# Tuning a minibinder against a cyanobacterial cysteine dioxygenase

The chemical problem at this site is its mixed surface. Aromatic and aliphatic side chains sit among lysines, arginines and other polar groups, spread over strands and loops. A binder has to cover some of that surface while making up for the water it displaces.

The target is a Cyanophyceae protein of the cysteine dioxygenase type I superfamily, possibly just one domain of it, and the binder is an 84-residue miniprotein. All structures and binding changes here are computed predictions, not experimental observations.

Target sequence: MENWLVTDNGTCTNFGNIETEHPKRTYRMYRFLTEMEDILEREPDDAKRVQAIIPLVRKLLISSYWLQMEYKEPSEKTGWAVNFLYREHEYPLTVQMVTWAPGTKSTIHNHATWGIVAMVGGQEKNTFWKQDDSNAKAISKVGEQVLYPGDIIGFTGNAVHQVAPLGEEPTVSFNLYGITDRSRRYKYDEQTLEASKF

Starting binder: MYDKEDIIEVILEAAKKDMDLNAFKNKLADKFGLDNIDESDSKVLILEEIYDIAKDIKDNGEDEISEEDLDEVINLLLQYLYPI

Structure prediction before any mutation:
């Protein structure tokens, strides 16, 4: 059960095993969201923020284990699907269950906000890219990491990646995203690396 | 701002008028203030899934949208708008 951090430069580093508290009472979504709001308010640095969030995500998924089953099968048209577990008008994050069908892959993209991906099922290959320091529309490949069920990865606000399921099983993940700055969100052509608005 | 009644209205109009897919996408964009639709973006396929729901309502001879279908349409619109 690995914890990964991907920063804006595309570097993916393991930050060790964080001992997860075993709650005496069921740790439910409302308590999780309350603690999330506190972290988001107190910790403006994305790297520190996601590192503080990851233990809470692990606690939530272990205690409220039924959330791991609240996903939709991938769409036959898109190859993926999202089920929103929580969102609200101007709320500082969304909580999602995401699936990708075998043989599909995402665009190369950023979220223009911090993010968390906790693997529930399947194996997900991530490739990481770095935006040029002076031109967010220019990227170069930095590395890759395969995520297994129980792994959690956090992304800082300008991290760029592409995901794809490995093997014949779909991927299932629990995802958190902050508020997207659409003016800074891009997708990149896989062959030419040409940027366009996401 | 999305009102459930606005969603129901668009879906039932598309079903009743036998609206083609392109007209439907434009109606959604106008009704919900969507940005210019990028036909090269795979997110466009989400709009096609919504269209398929309207087409099924027509094909089954229904004149109302079920709560299950309405929830699915709302979820699909959110997938179009939010990061994944």

Each variant makes one mutation in the working design, meaning the best binder so far, and is compared against it.

## 1. D52→Q

D52 sits in the binder's helix 3. The starting design has no reliable placement on the target, so I can't assign it a partner.

Here's my read on the prediction for D52→Q: probably a loss in affinity. The variant has no reliable placement either, so contacts can't explain why removing the charge hurts. The starting sequence remains the working design.

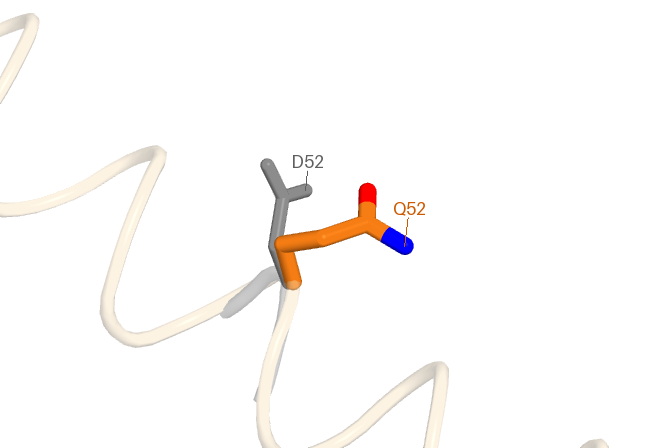
D52→Q with the old binder overlaid on the new pose, old side chain gray and new orange; target residues would be blue, but none is near enough to draw. Here and below, any dashes link polar atoms that lie close in one sampled model; some don't hold up in repeat predictions, and the text doesn't count them.

## 2. L78→Y

L78 is in binder helix 4, again with no partner that can be assigned.

Given L78→Y, the variant is expected to surpass the working design in binding the target. A credible complex emerges, with Y78 resting against the target's F84 and R87. Tyrosine offers a ring and a polar tip, and I suspect that polarity suits an arginine neighbor better than leucine does. Y78 is carried forward.

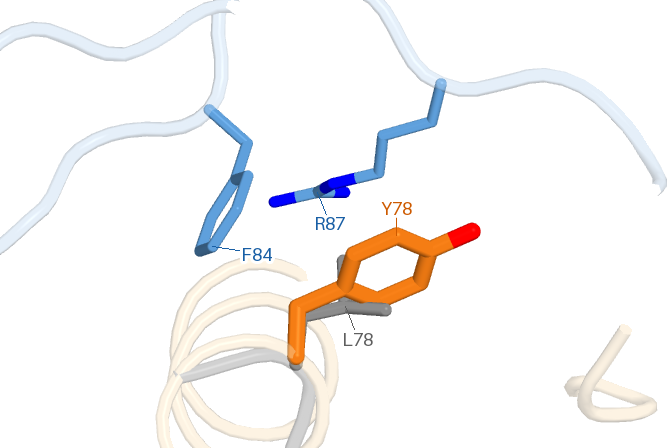
L78→Y beside target F84 and R87.

## 3. D41→V

D41, in the binder loop before helix 3, forms a salt bridge with target K187.

With valine installed, the binder is predicted to be far inferior, and the model no longer settles on a pose. Valine can't pair with lysine, and its branched shape may also suit this loop poorly. D41 stays.

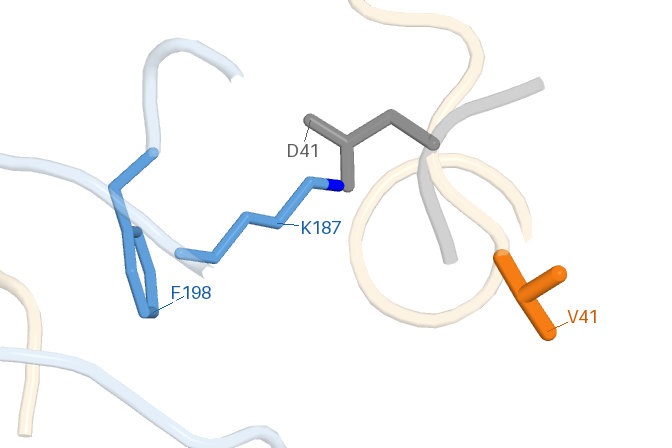
D41→V overlaid on the earlier pose, with target K187 and F198.

## 4. E49→L

E49, on binder helix 3, hydrogen-bonds to target S75 and lies against K77.

With E49→L, the modelled complex seems more loosely bound, and its arrangement becomes uncertain. Leucine is comfortable in a helix, so the likelier problem is losing a hydrogen-bond acceptor and a negative charge beside a lysine. E49 stays.

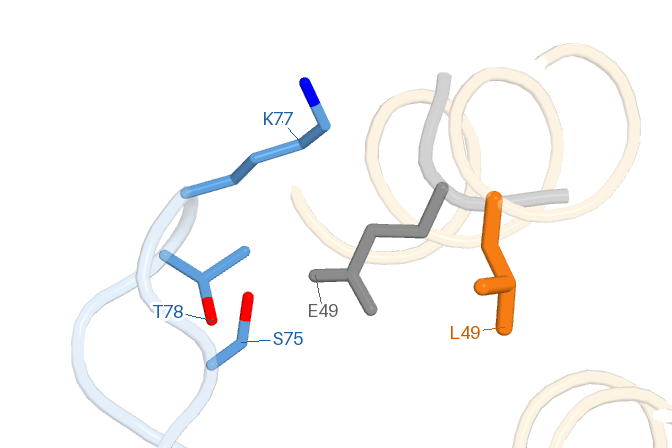
E49→L overlaid on the earlier pose, with target S75, K77 and T78.

## 5. P83→W

P83, in the binder's C-terminal tail, hydrogen-bonds through its backbone to target R185.

The P83→W mutation leaves predicted binding about as it is. W83 keeps the backbone bond and packs against target W80 and F198, while binder I84 reaches target Y177. However, binder L45 and I46 lose their packing on target K77 and W80, respectively, and binder Q79 loses its hydrogen bond to the target's V82 backbone. The gains and losses appear to cancel, and P83 stays.

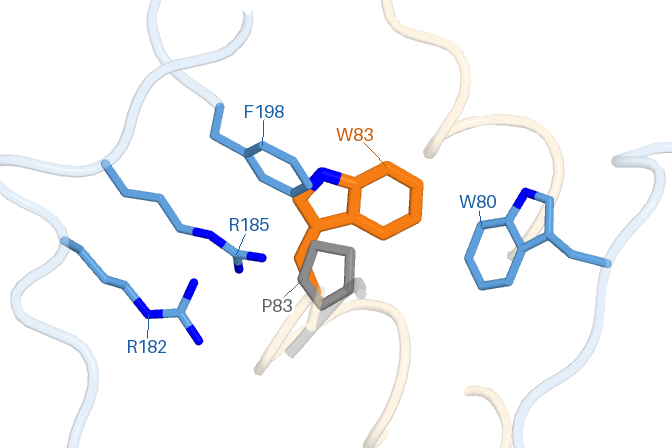
P83→W among target W80, R182, R185 and F198.

## 6. E72→D

E72, on binder helix 4, makes a salt bridge with the target's K72.

My read on the modelled E72→D is a probable loss in affinity. No dependable pose remains. The charge is unchanged, so I suspect reach: aspartate is one methylene shorter, and it is also a poorer helix former. E72 stays.

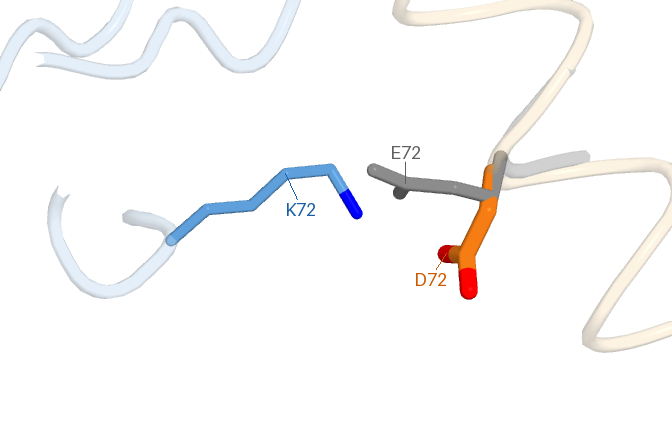
E72→D overlaid on the earlier pose, with target K72.

## 7. D41→W

Back to the binder's loop aspartate and its salt bridge with target K187.

Given D41→W, the variant is expected to fall far short of the working design. Its docking is unreliable. Tryptophan could in principle stack against a lysine, but small and large hydrophobes have now both fared badly here, which points to the loss of aspartate itself more than to bulk. D41 stays.

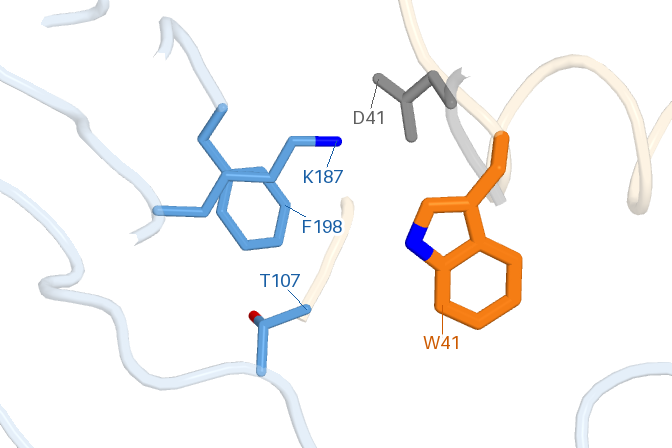
D41→W near target T107, K187 and F198.

## 8. N75→F

N75, on binder helix 4, touches target K72 and hydrogen-bonds to the backbone of target V82 and F84.

With phenylalanine installed, the prediction is a much inferior binder, with no well-defined pose. Asparagine's amide can both donate and accept hydrogen bonds, a good match for exposed strand backbone. A phenyl ring does neither and probably crowds the strand too. N75 stays.

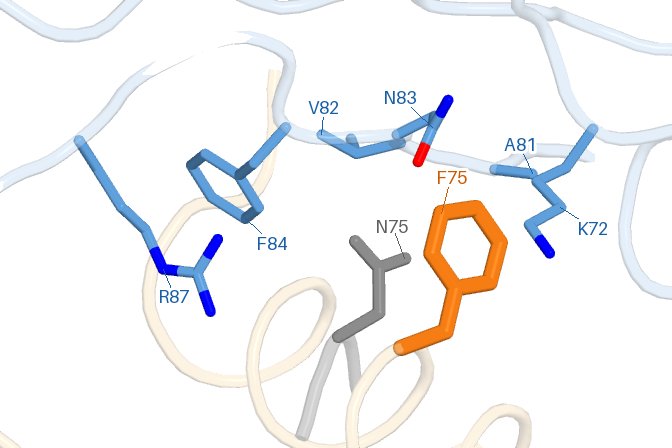
N75→F beside target K72, V82, F84 and R87.

## 9. Y78→D

The tyrosine introduced in binder helix 4 packs against target F84 and R87.

With Y78→D, the computed complex seems about as tightly bound. D78 touches the same residues and forms a salt bridge with R87, while binder D71 loses its own bridge to that arginine. So the ring isn't essential. Tyrosine and aspartate share a polar end that leucine lacks, which may be what matters. With no clear gain, Y78 stays.

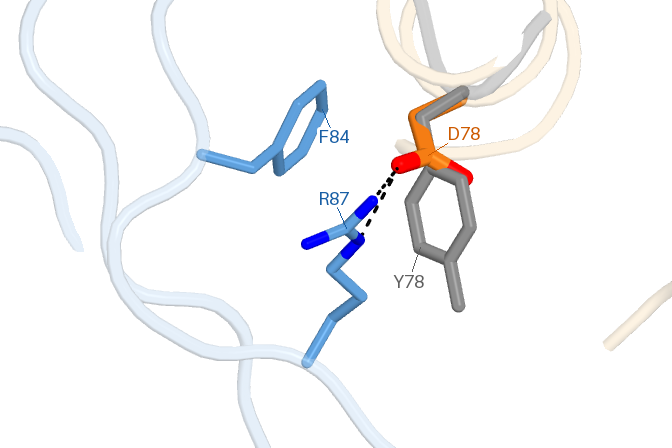
Y78→D beside target F84 and R87.

## 10. D52→A

In the current working design, D52 on binder helix 3 forms a salt bridge with target K77.

The D52→A mutation sharply weakens predicted binding, and the binder loses its defined position. Alanine favors helices, so the missing carboxylate is the natural suspect. That fits the earlier result with neutral glutamine, although that comparison lacked a trustworthy structure. D52 stays.

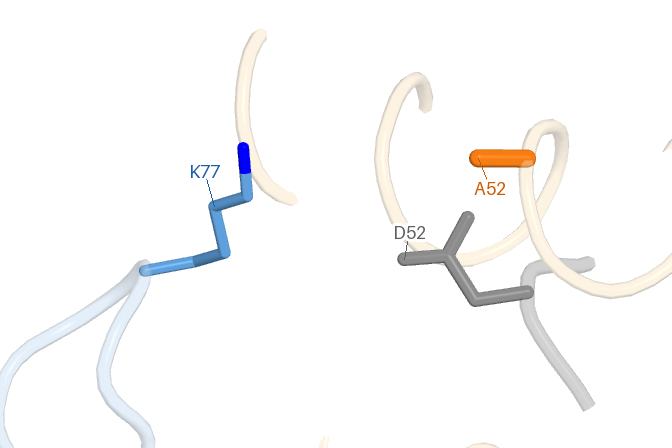
D52→A next to target K77.

## 11. I46→K

I46, on binder helix 3, packs against the target's W80.

For I46→K, I read the prediction as a probable large loss in affinity. The model can't place this variant with confidence. Lysine likely spoils a nonpolar contact with the indole, and it brings positive charge to a surface already rich in it. I46 stays.

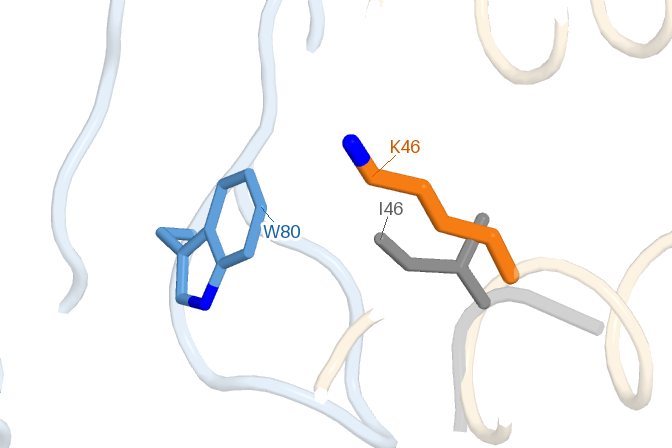
I46→K overlaid on the earlier pose, with target W80.

## 12. S42→P

S42 sits at the start of binder helix 3 and has no consistent contact with the target.

Given S42→P, the variant is expected to bind better than the working design. P42 packs against target W80. Binder D41 gains packing on target K187, and binder N75 and Q79 on target F84. In exchange, binder D71 loses its bridge to target R87, N75 its bond to the target's V82 backbone, and binder Y82 its packing on F84.

Proline is well tolerated in a helix's first turn, so it plausibly stiffens this junction while offering a nonpolar ring to the indole. P42 is carried forward.

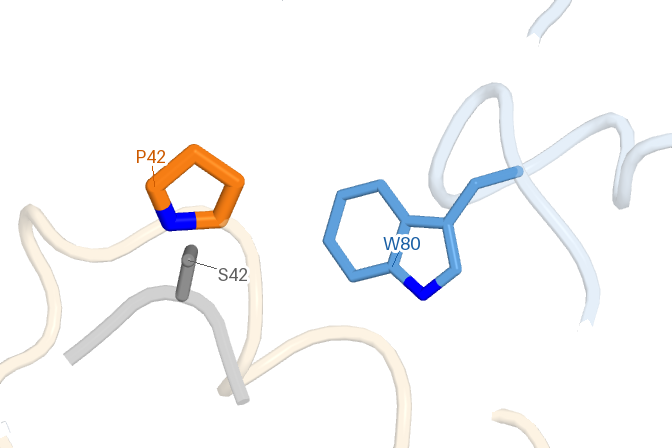
S42→P next to target W80.

## 13. E49→H

Binder E49 still hydrogen-bonds to target S75 and rests against K77.

With histidine installed, the binder is predicted to be inferior. H49 only grazes those residues. New contacts elsewhere don't make up for it: binder K43 packs on target F198, binder D71 bridges to target R87, and binder Q79 hydrogen-bonds to target W80. Taken with leucine, this suggests that the position wants glutamate's reach and charge, and that polarity alone isn't enough. E49 stays.

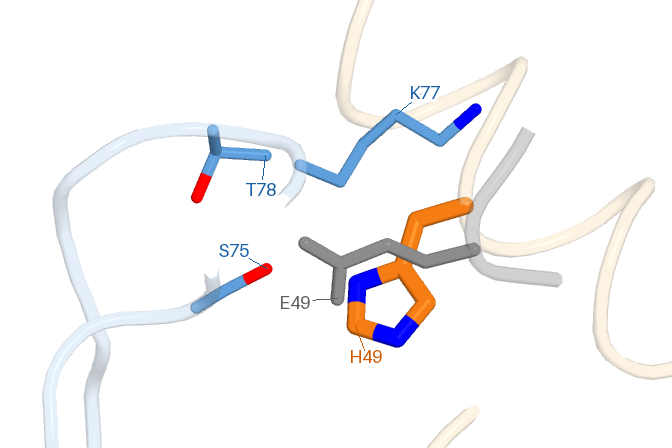
E49→H near target S75, K77 and T78.

## 14. K58→H

K58, farther along binder helix 3, makes no lasting contact with the target.

With K58→H, the modelled complex seems just as tightly bound. H58 doesn't engage the target either, so this position probably contributes little to the interface. K58 stays.

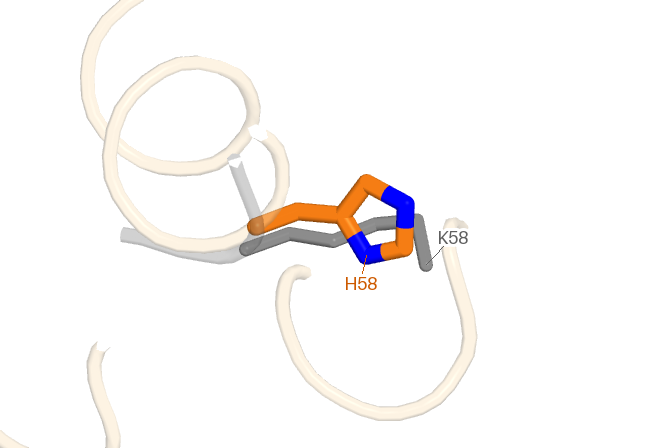
K58→H, with no target residue close enough to draw.

## 15. Y80→F

The binder's Y80, in helix 4, has no stable target partner.

The Y80→F mutation strengthens predicted binding. F80 makes a backbone hydrogen bond to target R182. Binder P42 gains packing on target T107, and binder N75 gains hydrogen bonds to the backbone of target V82 and F84 while losing its packing on F84. Binder L45 and E49 stop packing on target K77.

The new ring makes no direct contact, so the effect is probably indirect: removing the hydroxyl may change how helix 4 sits. F80 is carried forward.

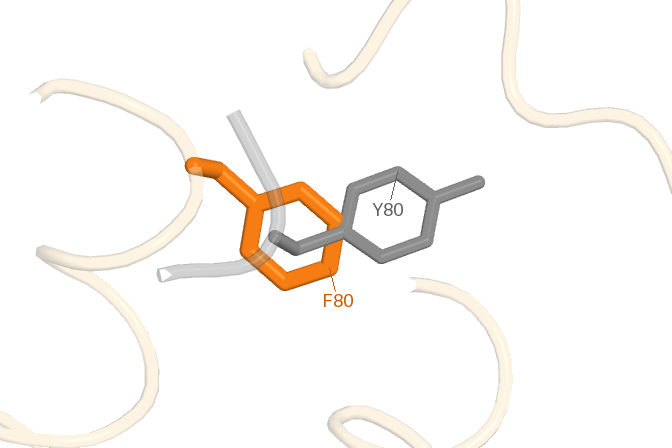
Y80→F, with no target residue near enough to show.

## 16. I74→E

I74, on binder helix 4, only brushes target R87.

Here's my read on the computed I74→E: probably a gain in affinity. E74 has no persistent target contact, though binder Y82 gains a hydrogen bond to R87. The contacts don't fully explain the gain, but extra negative charge near a basic surface may help. E74 is carried forward.

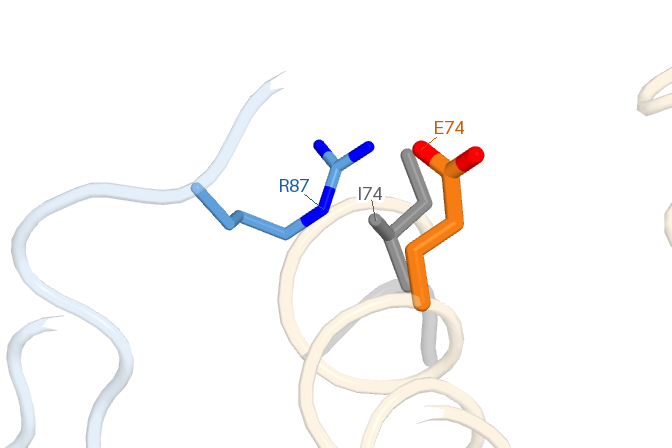
I74→E near target R87.

## The resulting design

The best design overall combines S42→P, I74→E, L78→Y and Y80→F. It is predicted to bind far better than the starting sequence, with a confidently modelled interface.

Final binder: MYDKEDIIEVILEAAKKDMDLNAFKNKLADKFGLDNIDESDPKVLILEEIYDIAKDIKDNGEDEISEEDLDEVENLLYQFLYPI

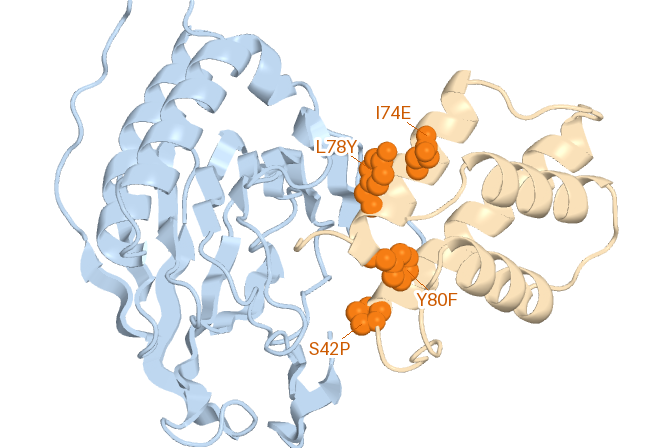
The whole final complex, target pale blue and binder pale orange, with side chains that differ from the start as orange spheres.

## What this target wants

The predictions favor acidic side chains facing the target's lysines. Binder D52 pairs with target K77, binder E72 with target K72, and binder E49 hydrogen-bonds to target S75. Binder D41 is also worth keeping, although in the final model it packs on target K187 and F198 while binder D38 supplies the salt bridge to K187.

Target W80 favors nonpolar partners, here binder P42 and I46. The backbone of target V82 and F84 suits a small amide, binder N75. Target F84 and R87 are covered by binder Y78 and Y82, which combine packing with hydrogen bonds to the arginine, though aspartate did about as well at binder position 78. The binder's tail, P83 and I84, adds packing and backbone hydrogen bonds around target H111. Binder F80 and E74 are favored too, probably for indirect reasons.

The models argue against neutralizing binder D41, E49 or D52, shortening E72, putting a positive charge at position 46, or replacing N75 with a bulky hydrophobe. Extra aromatic bulk in the tail brings no predicted benefit when it displaces existing contacts.